A nanobody against the toxin RelE

The target was RelE, the toxin of an addiction module from an unclassified member of Candidatus Omnitrophota, or possibly one domain of it. The site spanned an N-terminal strand and the helices that follow. All structures and binding outcomes here were computed, not measured.

Target sequence: MRYQLVFTSRAKKDLNRLPASLLDRFTKAFEQIARDPYCGKALKGELHNLFSYRMGDYRIIYQIEKNKVTVIVLKIGHRKDVYK

Starting nanobody: QVQLVETGGGLVQPGGSLRLSCTASGFTFDNSPMTWYRQAPGKQRELVAVIFDSGDLKNYTDSVRGRFTISRDNTKNMVYLQMNSLKPEDTAVYYCNVIGSGSWGQGTQVTVSS

This is the structural model for those sequences.
């Protein structure tokens, strides 16, 4: 079952700042998330209910809306900055 | 079931233009990220362009940036690729898709030759 991807205003800004050389890799990451959003790592603590997908030094942070078959991409960034 | 039909390919001279069209069905089209890929003989299929939302967020591979424009019409369930300043290296079969789909259409042949 394929999940629909929806991007927040923050995630859109993050995507626009990414190097174009990473476009193919990010597109493949989104394809994996859309096909199986549980492939990401479930986050703990204050970030519970969120997931993180690793793409090199970058992370895609998202929320799964199972009842709507939708993934909400919240933010994308370098692993040391994205969780803030 | 995802179904994708590509049209608009053809033979064109270097520097020419073509507009590819993609009719999509079998999924919720509105706001689904859509892609264009191409495959030249003997090469792997490569990403050309992506439109991540209803039309505001687009990106392109470096080789086509400034020459190609991806767009969509949600009222018609269609995605387009406007290709300007075509070069022989753009010769390929072009495919559209929706992110997460493992299904491909027949594609449309673009040939750029003198």
């Amino acid at each position: 079952m394929r999940y629909q991807l929806v991007f927040t205003s923050r995630a859109k800004k993050d995507l626009n700042r990414l190097p174009a050389s990473l476009l193919d890799r990010f597109t493949k990451a989104f394809e994996q998330i859309a096909r199986d959003p549980y492939c990401g790592k479930a986050l703990k603590g204050e970030l519970h209910n969120l997931f993180s997908y690793r793409m090199g030094d970058y992370r895609i942070i998202y929320q799964i809306e199972k009842n709507k078959v939708t993934v909400i991409v919240l933010k994308i960034g370098h692993r040391k900055d994205v969780y803030k | 079931q995802v179904q994708l039909v590509e049209t608009g390919g053809g033979l064109v001279q270097p520097g020419g233009s073509l507009r590819l069209s993609c009719t999509a069905s079998g999924f919720t089209f509105d706001n689904s990220p859509m892609t264009w890929y191409r495959q030249a003989p003997g090469k792997q299929r490569e990403l050309v362009a992506v439109i991540f939302d209803s039309g505001d967020l687009k990106n392109y591979t470096d080789s086509v940036r400034g020459r190609f424009t991806i767009s969509r019409d949600n009222t018609k369930n269609m995605v387009y690729l406007q290709m300007n300043s075509l070069k022989p290296e753009d010769t390929a079969v072009y495919y559209c898709n929706v992110i997460g789909s493992g299904s491909w259409g027949q594609g449309t042949q673009v040939t750029v030759s003198s």

Residues are numbered sequentially along each chain, not by an antibody scheme. Substitutions were made in the nanobody, and each variant was compared with the reference, the best design up to that step.

Step 1. Glutamine replaced both Phe27 and Leu57, and isoleucine replaced Pro33. Phe27 had grazed target Arg2, Pro33 had rested on Leu5, and Leu57 on Lys12, Leu15 and Asn16. The predicted consequence for complex formation was a loss. The nanobody shifted, Ile33 met target Phe7, Gln27 made no lasting contact, and Gln57 kept only Asn16. Reduced nonpolar contact may have contributed.

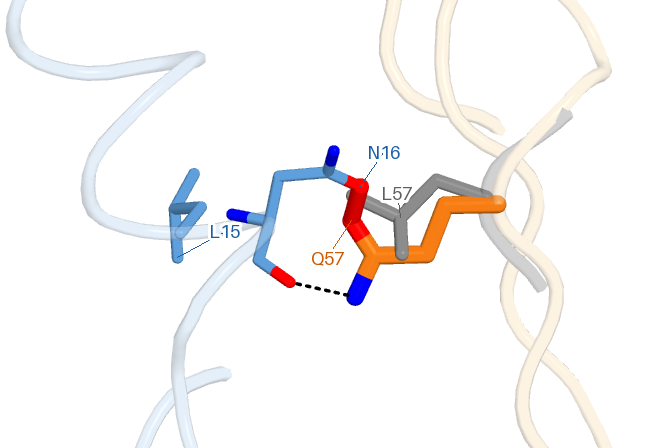
Glutamine in place of Leu57 near target Leu15 and Asn16, with the old binder overlaid on the new pose (old side chain gray, new orange, target blue). In every panel, a dashed line is a polar contact in that particular model; the text follows the consensus of the predictions, so the two can differ.

Step 2. Alanine was put in place of Pro33, which lay against target Leu5, and threonine in place of Lys58, which had no lasting contact. Calculations indicated that the pair favored complex formation, and it became the reference. In a shifted pose, Ala33 and Ile99 met target Phe7, Thr58 brushed Asn16, and framework Tyr37 hydrogen-bonded to Thr27. The small alanine may have allowed this seating, though neither substitution was tested alone.

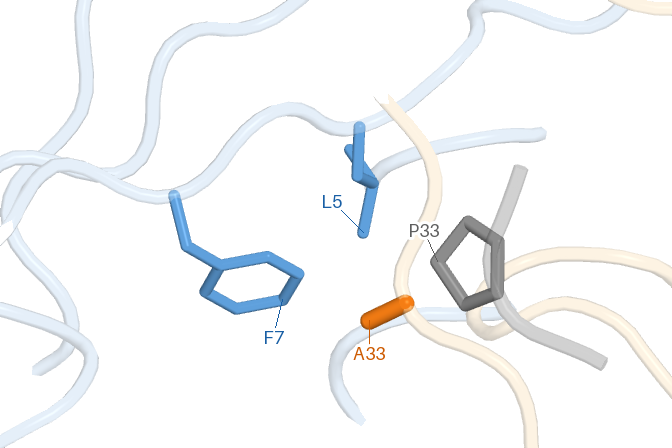
Alanine in place of Pro33, with target Leu5 and Phe7.

Step 3. Leucine took the place of Gly102, which had skimmed target Arg2 and Glu31. With it, the target was expected to be held more tightly, and it was carried forward. Leu102 packed against Glu31, while nanobody Val98 and Ser101 reached target Met1. The added buried surface probably outweighed a lost backbone hydrogen bond from Gly100 to target Arg2.

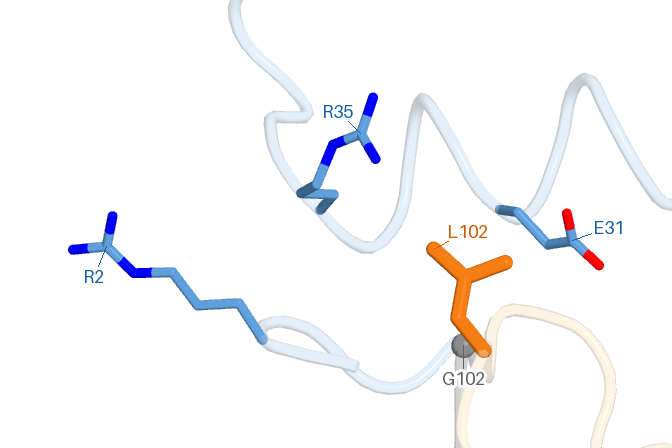
Leucine in place of Gly102, with target Arg2, Glu31 and Arg35.

Step 4. Valine replaced Thr28, proline Ser32, and aspartate Ser54. The backbone of Thr28 had bonded to target Gln4, while the serines had grazed Gln4 and Lys12, respectively. The modelled interaction was severely undermined. Val28 kept the bond, but Pro32 and Asp54 found no steady partner, and CDR3 lost its packing on target Met1. Proline may have constrained CDR1 unfavorably.

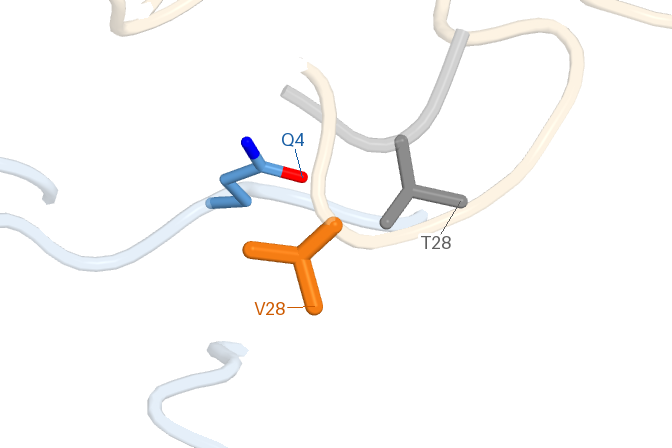
Valine in place of Thr28, with target Gln4.

Step 5. Leucine replaced Ile99, which lay on target Phe7 and Phe30, and tyrosine replaced Leu102, which lay on Glu31. Of the two designs, the better predicted binder was the reference. Leu99 kept both phenylalanines and added Thr27, whereas Tyr102 turned to target Arg2 and Arg35, hydrogen-bonding to the former. These contacts apparently did not repay the packing lost at Glu31 and Met1.

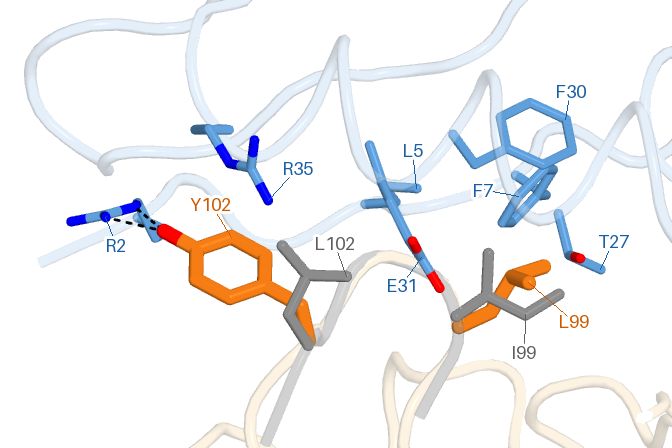
Leucine in place of Ile99 and tyrosine in place of Leu102, with target residues including Arg2, Phe7, Phe30 and Glu31.

Step 6. Glutamate replaced Asn31, which skimmed target Gln4, Leu5 and Val6, and methionine replaced Phe52, which packed against Phe7, Lys12 and Leu15. The computed result was a large loss. The new glutamate only brushed Gln4, and Met52 kept Lys12 and Leu15. Neither Met52 nor Ala33 now packed on target Phe7, a plausible cause.

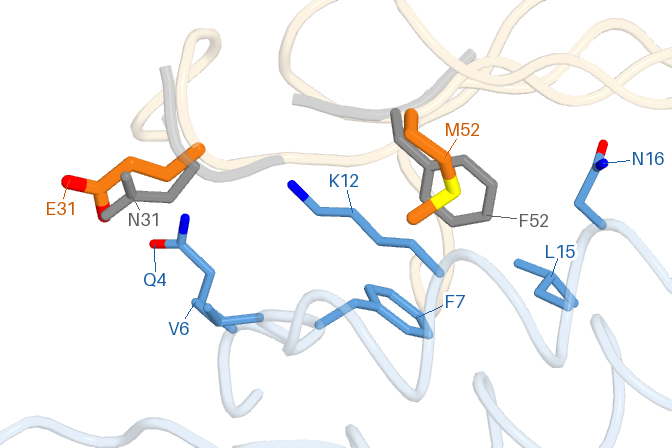
Methionine in place of Phe52 and glutamate in place of Asn31, with target residues including Gln4, Phe7, Lys12 and Leu15.

Step 7. Asparagine replaced Ser32 and leucine replaced Thr58, which had lightly touched target Gln4 and Asn16, respectively. Calculations indicated that the pair strongly disfavored complex formation. Both new residues remained marginal, but Thr28, Ala33 and Tyr37 lost their holds on target Gln4, Phe7 and Thr27. The larger side chains may have disturbed the fit indirectly.

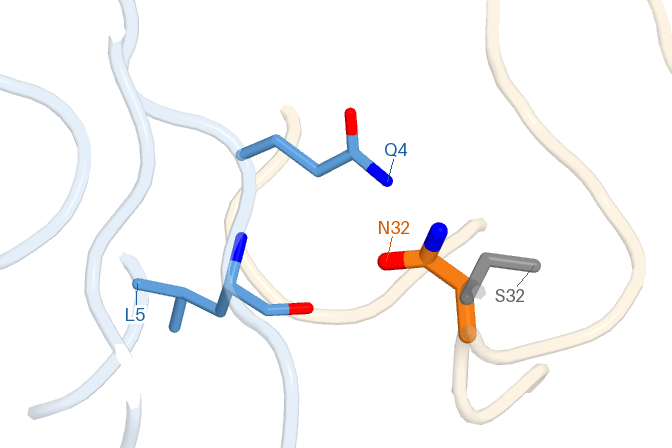
Asparagine in place of Ser32, with target Gln4 and Leu5.

Step 8. Glutamine replaced Phe52, isoleucine Leu57, and lysine Thr58. Phe52 had covered target Phe7, Lys12 and Leu15, Leu57 had met Lys12, and Thr58 had brushed Asn16. The target was expected to be held far more weakly. No reliable binding geometry emerged, so new contacts could not be assigned. A polar amide may have been ill suited to the hydrophobic patch at Phe7 and Leu15.

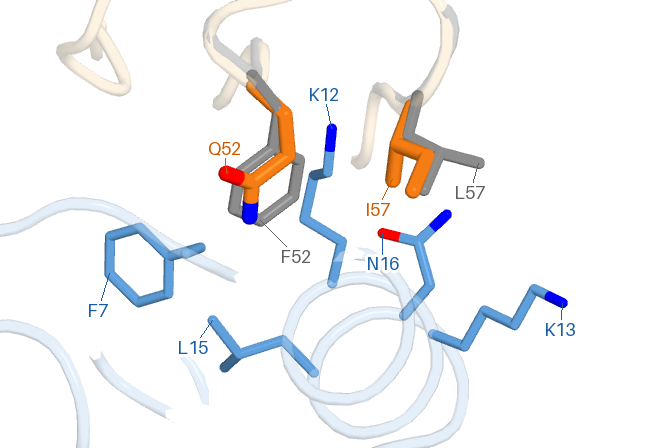
Glutamine in place of Phe52 and isoleucine in place of Leu57, overlaid on the earlier pose near target Phe7, Lys12, Leu15 and Asn16.

Step 9. Isoleucine replaced Asp56, which formed a salt bridge with target Lys12, and arginine replaced Ile99, which rested on Phe7 and Phe30. The predicted interaction was badly undermined, and the nanobody could not be placed with confidence. Removing an ion pair and bringing a charge to an aromatic patch could each have been costly.

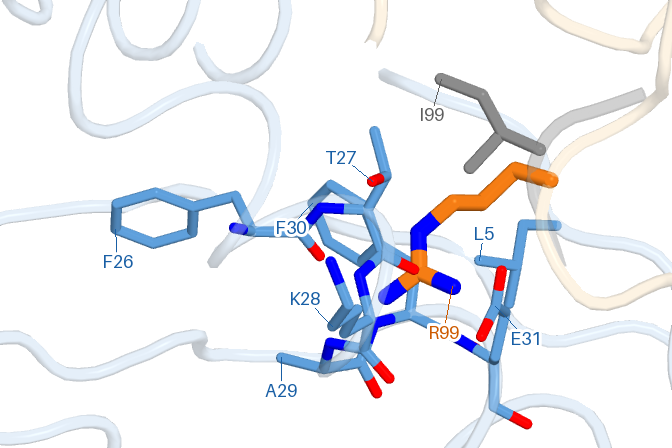
Arginine in place of Ile99, overlaid on the earlier pose near target residues including Leu5, Thr27, Phe30 and Glu31.

Step 10. Serine replaced Ala33, which sat against target Phe7, and arginine replaced Gly100, which skimmed Met1, Phe30, Glu31 and Ala34. The reference was by far the better predicted binder. The nanobody moved, Ser33 left Phe7, and Arg100 merely grazed target Gln32 and Arg35. The glycine's place may have offered no room for a long side chain.

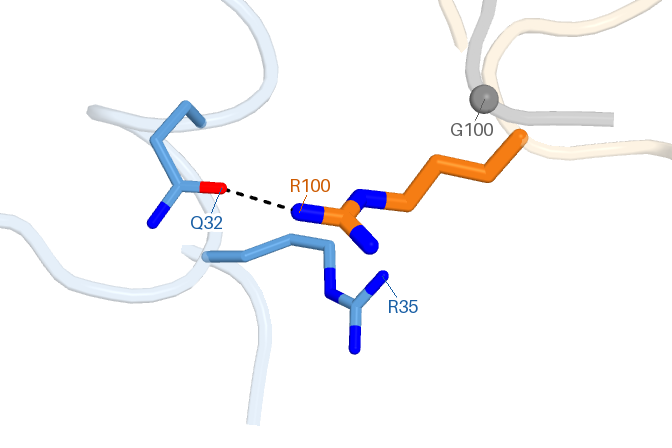
Arginine in place of Gly100 near target Gln32 and Arg35, with the old binder overlaid on the new pose.

Step 11. The sole substitution was methionine in place of Phe52, the residue covering target Phe7, Lys12 and Leu15. Its computed consequence was a large loss. Met52 kept Lys12 and Leu15 but missed Phe7, and CDR3 released target Met1. In this setting the ring seemed necessary to span the patch, and its removal could have sufficed to explain step 6.

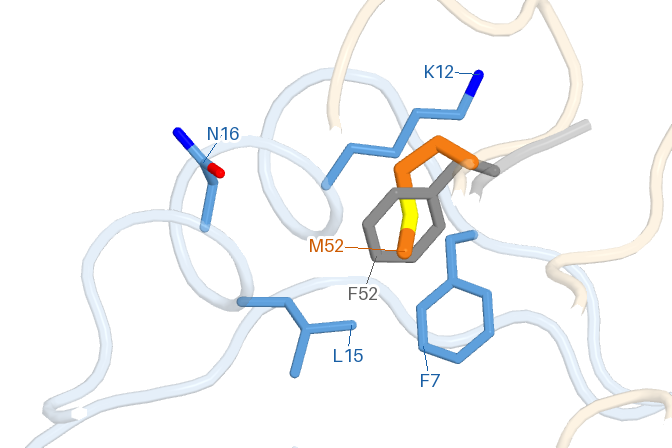
Methionine in place of Phe52, with target Phe7, Lys12, Leu15 and Asn16.

Step 12. Alanine replaced Ser32 and aspartate replaced Ser54, residues in slight contact with target Gln4 and Lys12, respectively. Calculations indicated that the pair favored complex formation, and it became the reference. Ala32 still only brushed Gln4, but Asp54 formed a salt bridge with Lys12, a plausible source of the gain. The same aspartate had not done so in step 4, which suggested that Val28 or Pro32 had been the obstacle there.

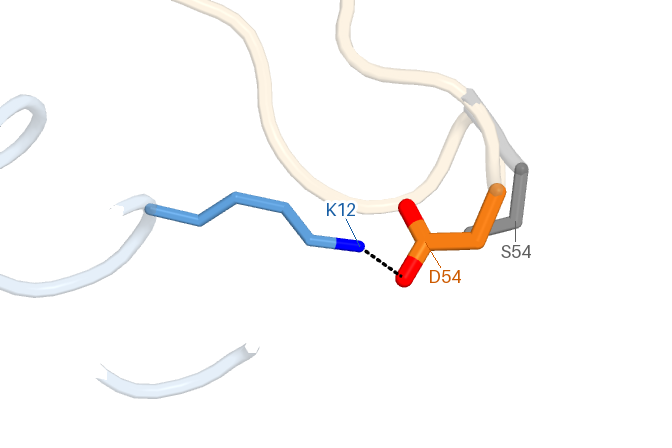
Aspartate in place of Ser54, with target Lys12.

Step 13. Methionine replaced Phe52, serine Asp53, and histidine Leu57. All had engaged target Lys12, Asp53 through a salt bridge, and Phe52 had also covered Phe7 and Leu15. The target was expected to be held more tightly, and the variant became the reference. Met52 now reached Phe7 as well as Lys12 and Leu15. Ser53 hydrogen-bonded to Lys12, Asp54 exchanged its salt bridge for packing, and His57 lay along Lys12, Lys13 and Asn16. Nanobody Thr58 and Asn59 gained hydrogen bonds to target Asn16 and Leu15. The altered neighbors probably seated CDR2 so that methionine could fill the patch.

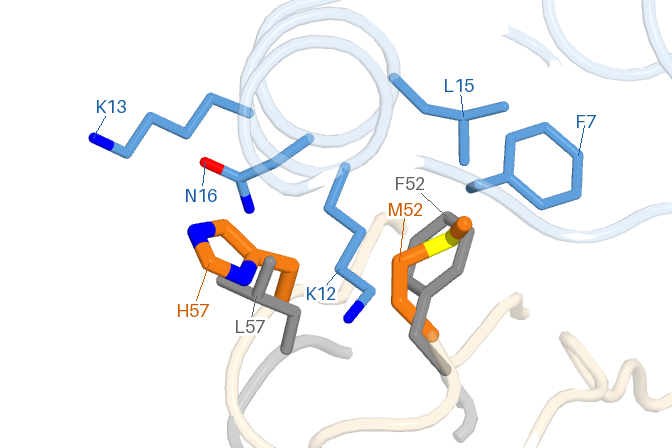
Methionine in place of Phe52 and histidine in place of Leu57, with target Phe7, Lys12, Lys13, Leu15 and Asn16.

Step 14. Methionine took the place of Leu102, which packed against target Glu31. The modelled interaction was essentially undisturbed, and leucine was retained. Met102 lay against the same glutamate, suggesting that either medium-sized nonpolar chain could cover it.

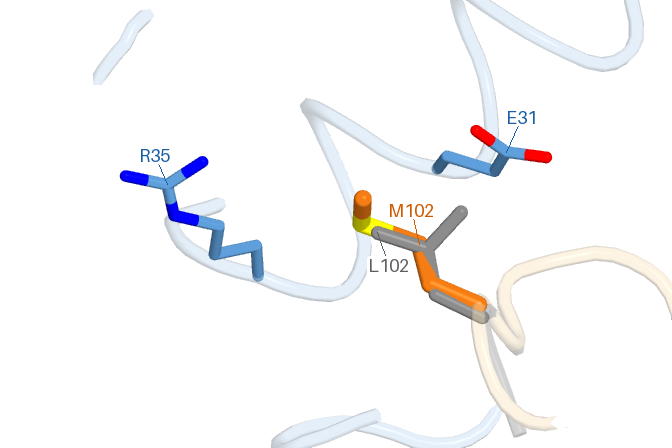
Methionine in place of Leu102, with target Glu31 and Arg35.

Step 15. Histidine replaced Ala32, which skimmed target Gln4 and Leu5, and tryptophan replaced Asn59, which hydrogen-bonded to the backbone of Leu15, Asn16 and Leu18 and packed on Leu23. The better predicted binder was the reference, by a wide margin. In a displaced pose, His32 bonded to the backbone of Leu5 and met Phe7, while Trp59 lay on Leu23 and Asp24. The indole did not reproduce the amide's hydrogen bonds, a likely part of the cost.

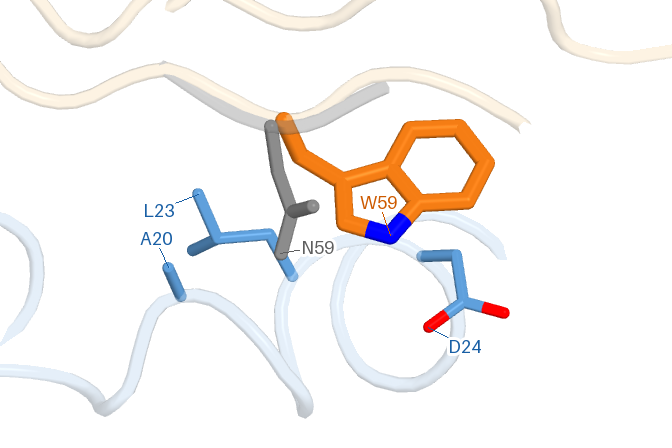
Tryptophan in place of Asn59 near target Ala20, Leu23 and Asp24, with the old binder overlaid on the new pose.

Step 16. Isoleucine replaced Ala33 and phenylalanine replaced Leu102, which had rested on target Phe7 and Glu31, respectively. The computed consequence was a large loss. Phe102 spread over target Arg2, Leu5, Phe30, Glu31 and Ala34, but Ile33 moved to Leu15, Asn16 and Leu23, and Met52 lost Phe7. The added bulk probably forced the nanobody out of its former seat.

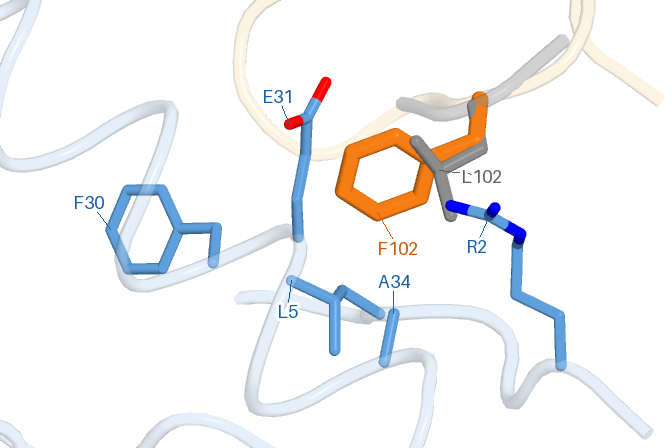
Phenylalanine in place of Leu102 near target Arg2, Leu5, Phe30, Glu31 and Ala34, with the old binder overlaid on the new pose.

The best design was that of step 13, which had a confidently modelled interface and was predicted to bind far better than the start. It carried Ala32, Ala33, Met52, Ser53, Asp54, His57, Thr58 and Leu102.

Final nanobody: QVQLVETGGGLVQPGGSLRLSCTASGFTFDNAAMTWYRQAPGKQRELVAVIMSDGDHTNYTDSVRGRFTISRDNTKNMVYLQMNSLKPEDTAVYYCNVIGSLSWGQGTQVTVSS

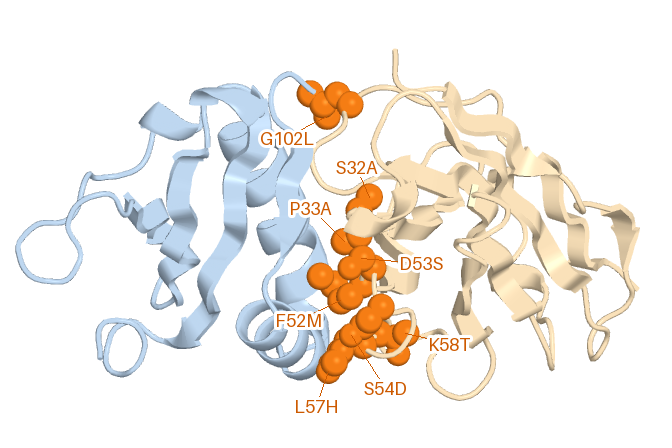
The final complex, with the target pale blue, the binder pale orange and side chains differing from the start as orange spheres.

The predictions favored nonpolar cover for target Phe7, Leu15 and Phe30, supplied by a small alanine at nanobody position 33, isoleucine at 99, and phenylalanine or methionine at 52, the latter only with suitable neighbors. Around target Lys12, they favored acidic or hydrogen-bonding residues at 53 and 54, with histidine at 57 along the helix. Nanobody Asn59 supplied an amide for the target backbone, framework Tyr37 and Leu47 held the helix around Thr27, and leucine or methionine at 102 covered Glu31.

They disfavored variants with polar residues facing the hydrophobic patch, proline or larger residues at 32, arginine at 100, tryptophan at 59, or aromatic rings at 102, although these were tested only alongside other substitutions. New contacts were seldom predicted to help when they came at the expense of the hold on target Phe7.